# Redesigning a nanobody against a bacterial Tox-HNH-HHH protein

Our target is a bacterial Tox-HNH-HHH domain-containing protein, or possibly one domain of it: MGNRFYDKEYKGRDIEFKSDNFSNGPRSKESLDRMNRQIDKDALGKEAGTANPHWHFEHDPTKADEMKPILDKLKENNIPWTWGKDAPSF

Our starting nanobody, numbered sequentially along the chain, is: QVQLVESGGGLVQAGGSLRLSCAASGSVFNLNIMGWYRQAPGKQRELVAAIARTQLTVYADSVKGRFTLSRDNAKNTVYLQMNSLKPEDTAVYYCNVKGRNRYWGQGTQVTVSS

Predicted structure:
Amino acid sequence: MGNRFYDKEYKGRDIEFKSDNFSNGPRSKESLDRMNRQIDKDALGKEAGTANPHWHFEHDPTKADEMKPILDKLKENNIPWTWGKDAPSF
Amino acid sequence: QVQLVESGGGLVQAGGSLRLSCAASGSVFNLNIMGWYRQAPGKQRELVAAIARTQLTVYADSVKGRFTLSRDNAKNTVYLQMNSLKPEDTAVYYCNVKGRNRYWGQGTQVTVSS
């Protein structure tokens, strides 16, 4: 289960914080399905003008093959993402 | 490259119904969001409704309960069922699809007479 926002308008963005540790084995189908649905909610919020989403992962998601479709979908919906131990810098 | 074919606009009396369709073709595998915007004379273009590939949908407050957006993923086609139409729904309706890039239809006129 991923973390929710700590701050709705952190530097003008709606931050999705994800604490998943990708070195602990592959993400469950449930977790990936949840992320997929959350991307759709964020994309629709962009369309409605009610959200400016950004995904921030605590751990490098490119180290997990099962995350590739999630990262591709973020890119395809123009939802930026970053990773790192600390909050993102903009 | 994405081509859009819009259909279903026209003239209808207040209280009536219309159904708009928009079929996307070309590089359609990356399209996540499909929907409709509208623009009345002298007003800014506004979102009417949008739908994701998973069928999750958002509506403008002004159309909730009257309009229903649905999507056939196999045909890459989106449908807007417009019921209980009011004169203030009069506008040019634009199909919009988005993946990495955004594409617009040429627009279809909907006119609701009192």

Every structure here, and every gain, loss or tie, is a computational estimate, not a measurement.

## 1. V58P

The V58P variant is predicted to bind the target far worse than the starting design, our reference. In the binder's CDR2, V58 rests against target L44, but with proline there, no reliable complex emerges. Proline restricts the backbone and lacks an amide hydrogen, so it may distort this stretch.

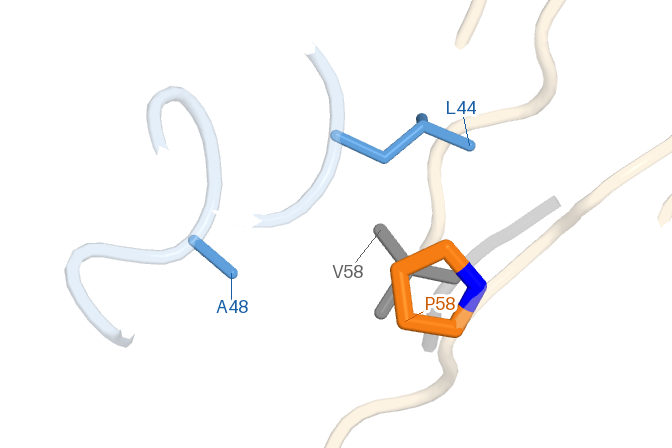
V58P near target L44 and A48, with the old side chain gray, the new one orange and target residues blue. Throughout, dashed lines are the polar contacts of just the one model drawn; the text goes by what most predictions agree on, which may be fewer bonds.

## 2. A52W+T57K+K98Y

Next, A52W+T57K+K98Y, and predicted affinity falls steeply. In the reference, the binder's A52 sits against target D40, T57 grazes L44, and K98 in CDR3 hydrogen-bonds to N78. The variant cannot be placed with confidence. Tryptophan may overfill alanine's space, but we cannot separate these replacements.

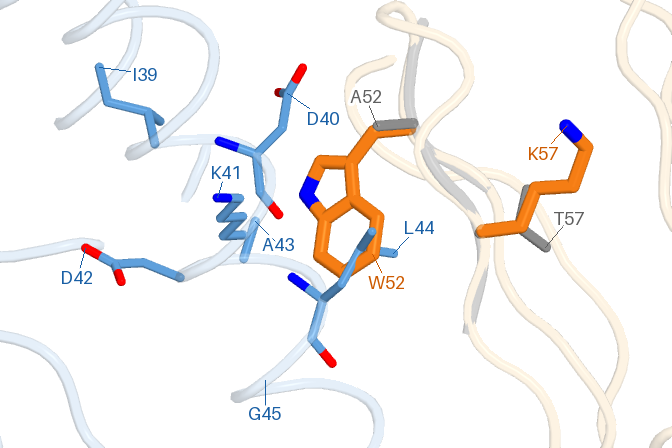
A52W and T57K, laid onto the earlier pose, beside target residues I39 through G45.

## 3. T57A

The interaction made by the T57A variant is expected to match the reference in strength. Alanine grazes target L44 just as threonine does, although binder T54 loses its packing against D40. The threonine side chain seems to contribute little. We keep the reference.

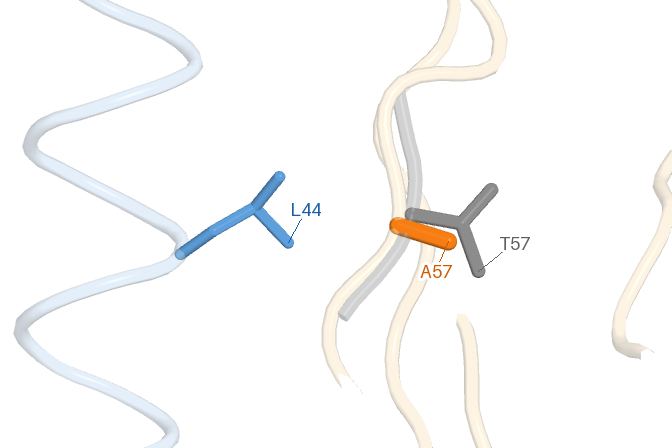
T57A beside target L44.

## 4. G99R

The G99R variant is predicted to bind worse. In CDR3, G99 lightly touches target E76 and N78. Arginine only brushes E76, forming no salt bridge, and binder N30 loses its packing there. Perhaps this loop needs glycine's small size or flexibility.

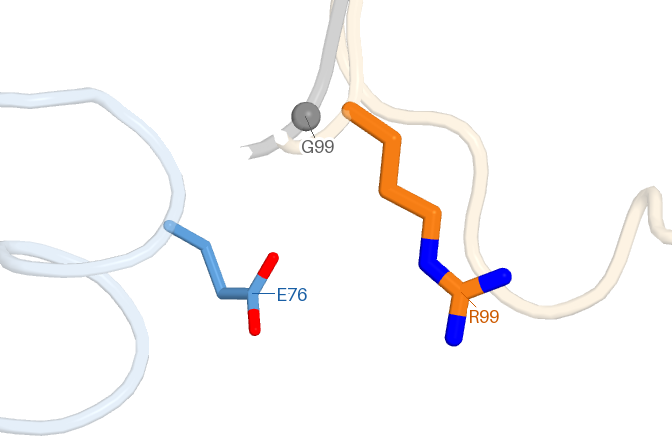
G99R beside target E76.

## 5. N32Q

Now N32Q, and predicted affinity improves. In CDR1, N32 hydrogen-bonds to target D40 and N77 and lies against N77. Glutamine gives up the D40 bond, keeps the N77 contacts and adds packing against E76, while binder T54 loses its packing against D40. The extra methylene plausibly lets the amide settle better along the target helix carrying E76 and N77. This becomes our reference.

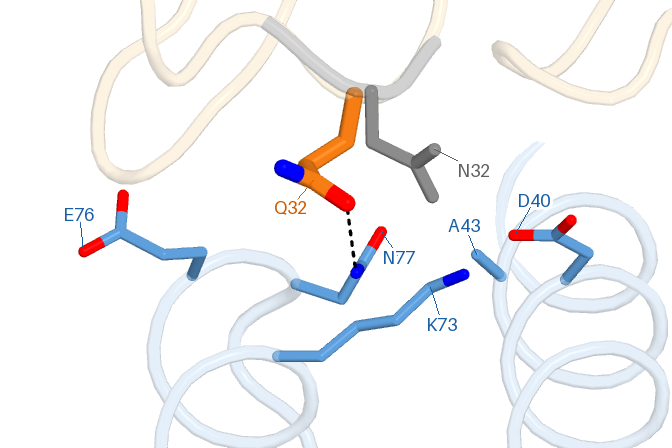
N32Q among target D40, A43, K73, E76 and N77.

## 6. I33L

The I33L variant's modelled interaction is about as strong as the reference's. Both isomers, here in CDR1, nestle against target A43, L44 and E47, though binder A50 loses contact with E47. This largely nonpolar patch seems to accept either shape. We keep isoleucine.

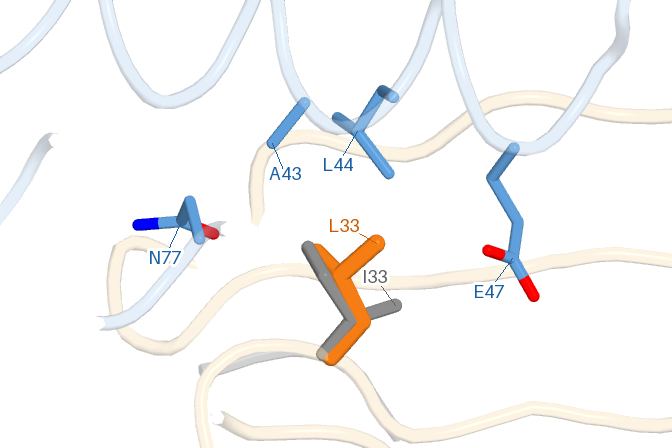
I33L with target A43, L44, E47 and N77.

## 7. I33Y+L56K+R100W

The I33Y+L56K+R100W variant is predicted to bind far worse, and we have no dependable structure for it. In the reference, I33 covers the target's A43 patch, L56 in CDR2 contacts D40, K41 and L44, and R100 in CDR3 lies along K75 and E76, hydrogen-bonding to their backbone. Tyrosine could crowd its patch, or lysine could be repelled by target K41, but neither idea is tested alone.

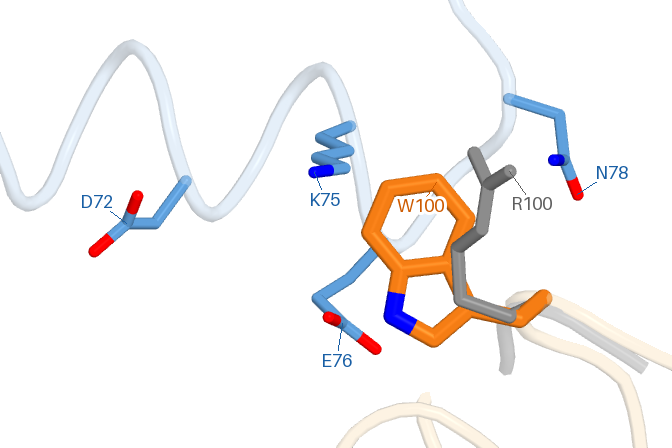
R100W, laid onto the earlier pose, near target D72, K75, E76 and N78.

## 8. R102G

With R102G, computed affinity drops. Glycine removes the salt bridge from CDR3 to target E47 and makes no steady contact itself. Binder K98 steps in, packing and pairing with E47, while A50 loses contact with it. Apparently the substitute bridge does not make up for the arginine.

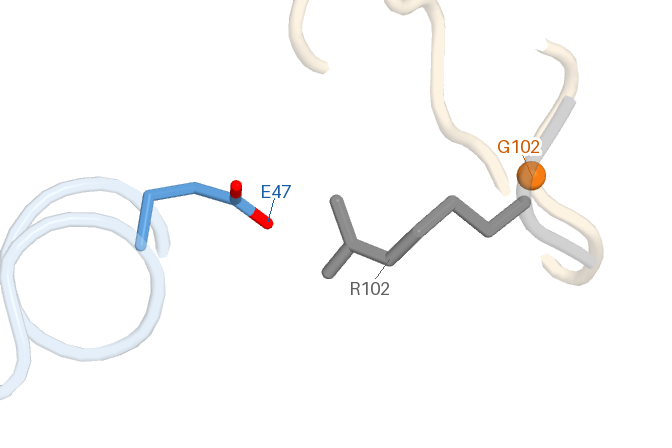
R102G beside target E47.

## 9. R53K+L56I+R100I

The R53K+L56I+R100I variant is expected to hold the reference's strength. In CDR2, R53 has no steady partner, and lysine merely brushes target D40. I56 keeps K41 and L44 but trades D40 for R37. I100 loses K75 yet retains its packing and backbone hydrogen bond with E76.

Elsewhere on the binder, Q32 gains a hydrogen bond to target E76 and T54 packs against D40 again, while A50 leaves E47. Gains and losses may cancel, and the reference stands.

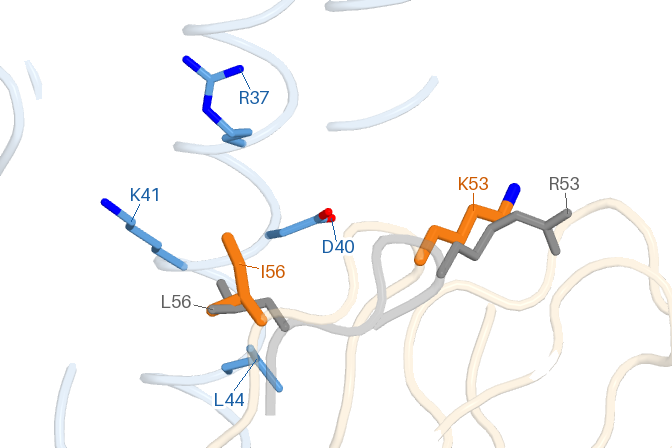
L56I and R53K with target R37, D40, K41 and L44.

## 10. N30G

The N30G variant is predicted to bind about as well. In CDR1, N30 leans on target E76, which glycine only skims. That packing seems dispensable, but removing it brings no advantage, so we keep N30.

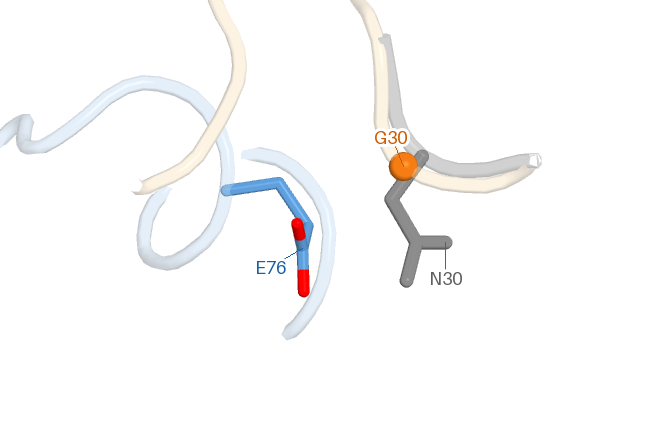
N30G beside target E76.

## 11. A50W+R100E

Next comes A50W+R100E, and predicted affinity falls sharply. In the reference, A50 in CDR2 sits against target E47, and R100 against K75 and E76. The variant has no trustworthy placement. Tryptophan may be too large, glutamate may be repelled by E76, or both.

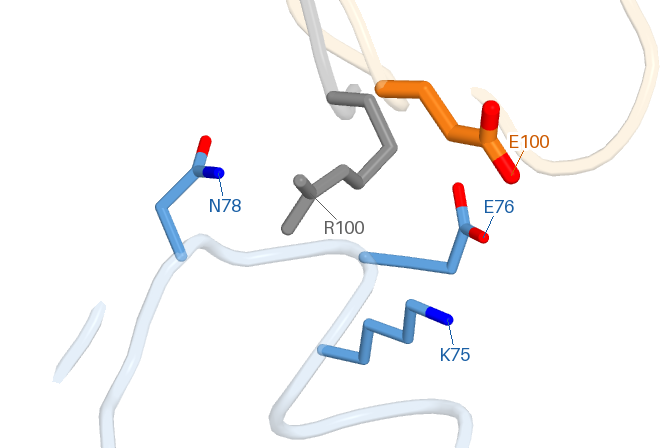
R100E, laid onto the earlier pose, near target K75, E76 and N78.

## 12. N96G

The modelled interaction of the N96G variant keeps roughly the reference's strength. In CDR3, N96 only grazes target E47, and glycine makes no lasting contact. The binder's framework Y37 gains packing against E47 as A50 loses it. Position 96 looks peripheral, and we leave it unchanged.

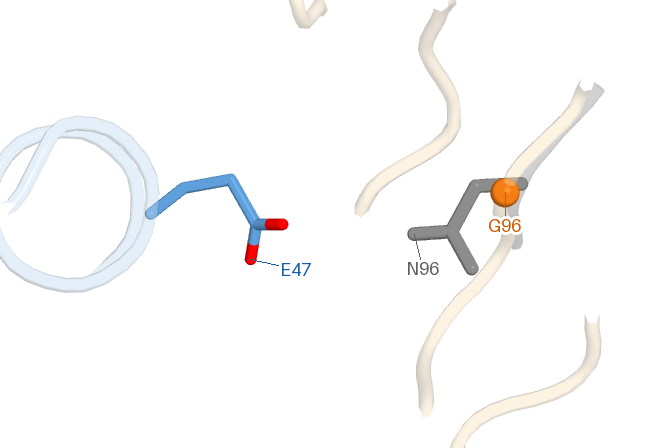
N96G near target E47.

## 13. I51Y

The I51Y variant is predicted to bind far worse, with no convincing complex. In CDR2, I51 hardly touches target L44, so its contacts do not explain this. The position usually faces a nanobody's core, where tyrosine might disturb the support for the loop.

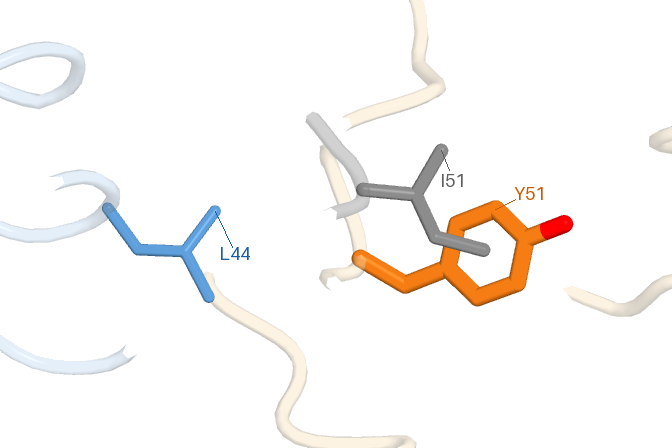
I51Y near target L44.

## 14. A50Q+T54S+L56R

For A50Q+T54S+L56R, all in CDR2, computed affinity is much lower and the placement is unreliable. In the reference, A50 meets target E47, T54 hydrogen-bonds to D40, and L56 covers D40, K41 and L44. Serine keeps a hydroxyl, so the enlarged position 50 and charged position 56 are likelier suspects. Both echo earlier losses, though always alongside other replacements.

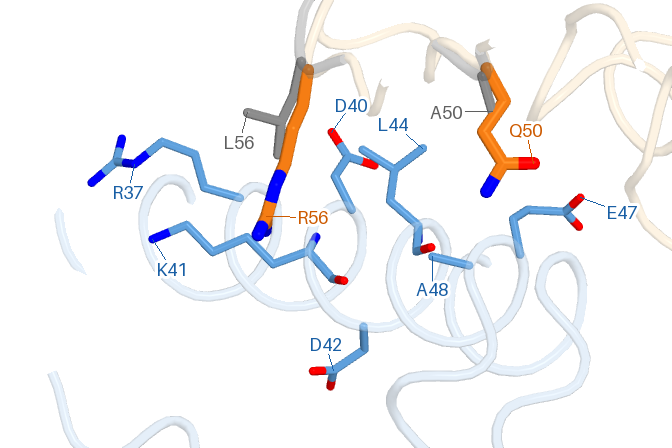
L56R and A50Q, laid onto the earlier pose, along the target helix from R37 to A48.

## 15. I33L+R100Y

The interaction made by the I33L+R100Y variant is predicted to gain strength over the reference. L33 keeps isoleucine's partners. Y100 loses arginine's hydrogen bond to the target K75 backbone, but still lies against K75, keeps the backbone pairing with E76 and adds a backbone hydrogen bond to that residue. Binder V58 gains target A48, while A50 loses E47.

Since I33L alone is neutral on this same reference, tyrosine is the likely contributor, possibly helped by leucine. Its ring may suit the hydrocarbon stem of K75 without bringing a like charge. We carry both forward.

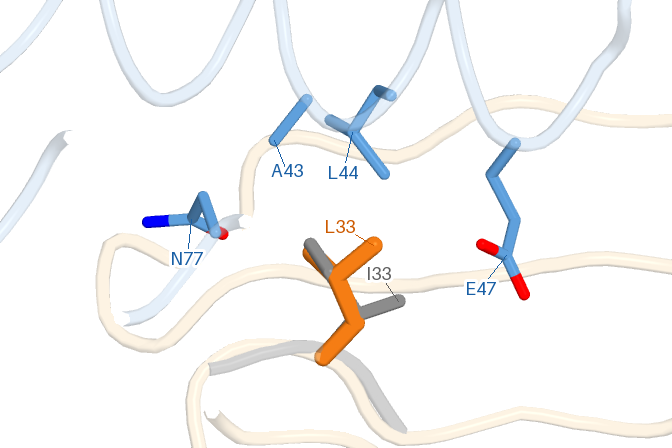
I33L with target A43, L44, E47 and N77.

## 16. N30G+R53S+L56I

The N30G+R53S+L56I variant is predicted to bind about as well as our new reference. G30 loosens the contact with target E76, S53 has no more of a partner than arginine, and I56 again trades D40 for R37. Binder Q32 gains a hydrogen bond to target K73 and T54 packs against D40, but V58 loses A48. These shifts seem to balance, and we adopt none of the replacements.

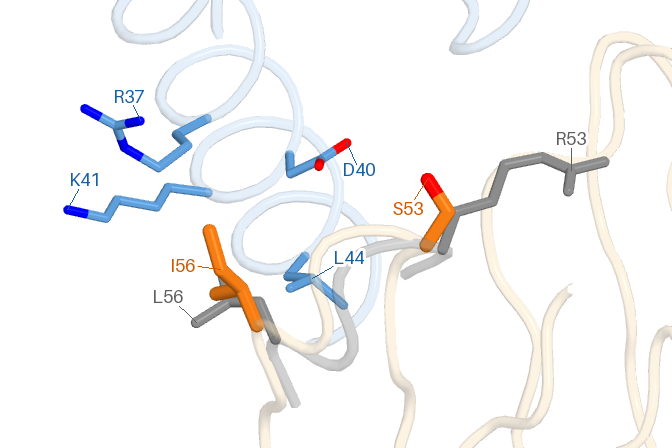
L56I and R53S with target R37, D40, K41 and L44.

## 17. N30G

We try N30G alone on this reference, and expected affinity holds steady. Packing against target E76 again fades to a light touch, reinforcing the impression that this side chain matters little. N30 stays.

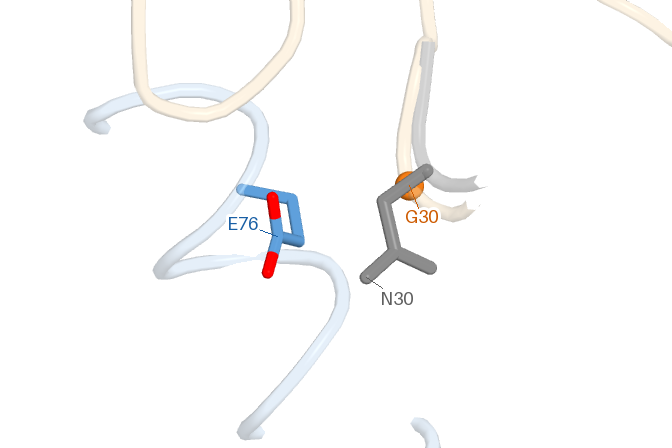
N30G next to target E76.

## 18. F29S+R53P+V58Y

The F29S+R53P+V58Y variant's computed interaction is stronger than the reference's. Position 29 in CDR1 has no steady target contact before or after. P53 brushes target D40 and K73, where arginine had no partner, and Y58 keeps A48 but releases L44.

Around them, binder A52 now meets target L44, T54 reaches R37, and Q32 hydrogen-bonds to K73. Proline may hold CDR2 in a favorable shape, but we cannot credit any single replacement. This becomes the reference.

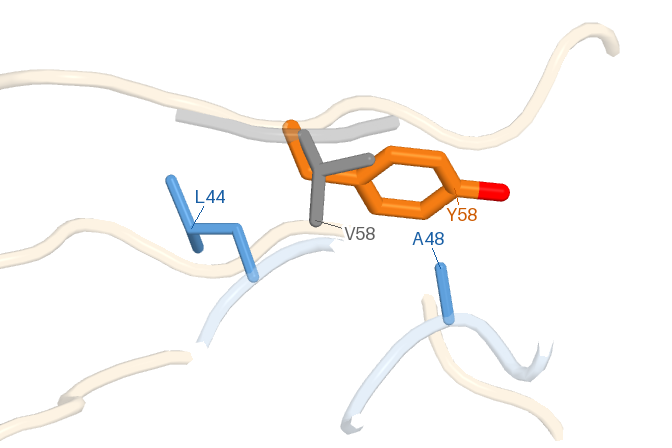
V58Y beside target L44 and A48.

## 19. L33I+G99F

The L33I+G99F variant is predicted to bind far worse. I33 keeps leucine's partners, and F99 presses against target E76, which glycine only grazes. Binder N30 swaps packing for a hydrogen bond to E76, and Q32 also bonds to it. However, Y100 loses its added backbone hydrogen bond there, and T54 loses R37.

The isomer swap at 33 is neutral in design 6, whereas arginine at 99 is unfavorable in design 4. We therefore suspect phenylalanine of disturbing CDR3, despite its new contact, and keep the reference.

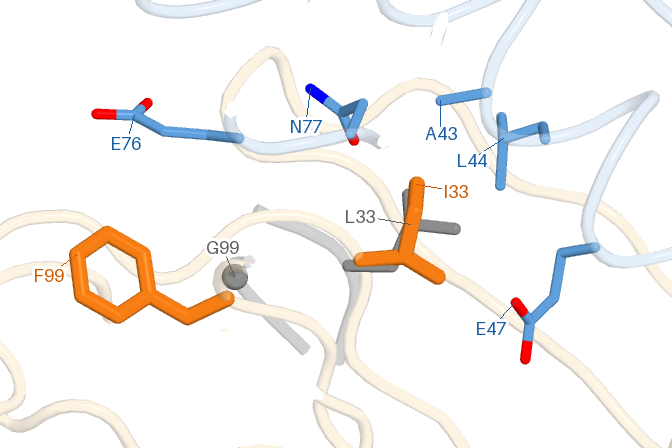
L33I and G99F with target A43, L44, E47, E76 and N77.

## The best design and what this target wants

Design 18 is the best overall, carrying F29S+N32Q+I33L+R53P+V58Y+R100Y. It has a confidently modelled interface and is predicted to bind far better than the start.

Its sequence is: QVQLVESGGGLVQAGGSLRLSCAASGSVSNLQLMGWYRQAPGKQRELVAAIAPTQLTYYADSVKGRFTLSRDNAKNTVYLQMNSLKPEDTAVYYCNVKGYNRYWGQGTQVTVSS

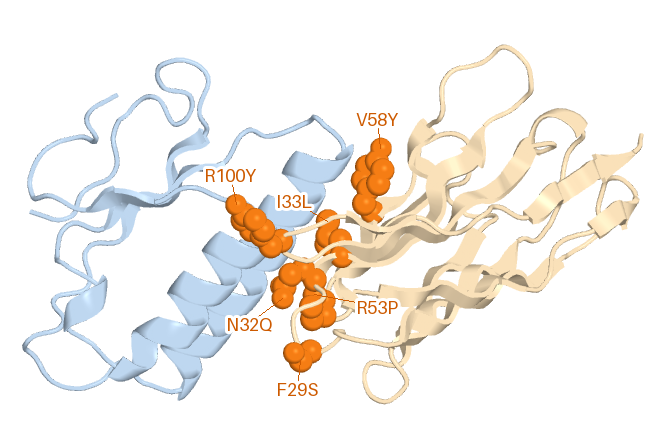
The final complex, with the target pale blue, the binder pale orange and side chains that differ from the start as orange spheres.

The predictions favor a binder that spans two helical patches. Along target R37 to A48, they favor leucine or isoleucine at binder positions 33 and 56, with small alanines at 50 and 52. The binder's T54 offers a hydrogen bond to target D40, and Y58 and framework L47 cover A48. Target E47 takes a hydrogen bond from binder Y37 and a salt bridge from R102, which appears worth preserving.

At target K73 to N78, they favor glutamine at binder position 32, reaching K73, E76 and N77. Tyrosine probably suits 100, lying against K75 with its backbone paired to E76, while binder K98 hydrogen-bonds to N78. Glycine is preferred at 99. Binder positions 30, 57 and 96 tolerate smaller residues, and S29, P53 and Y58 are supported only as a group.

The predictions argue against proline at 58, tyrosine at 51, stripping the side chain from 102, and large residues at 99. With less certainty, since these appear only in combinations, they also discourage bulk at 33, 50 and 52, positive charge at 56, and tryptophan or glutamate at 100.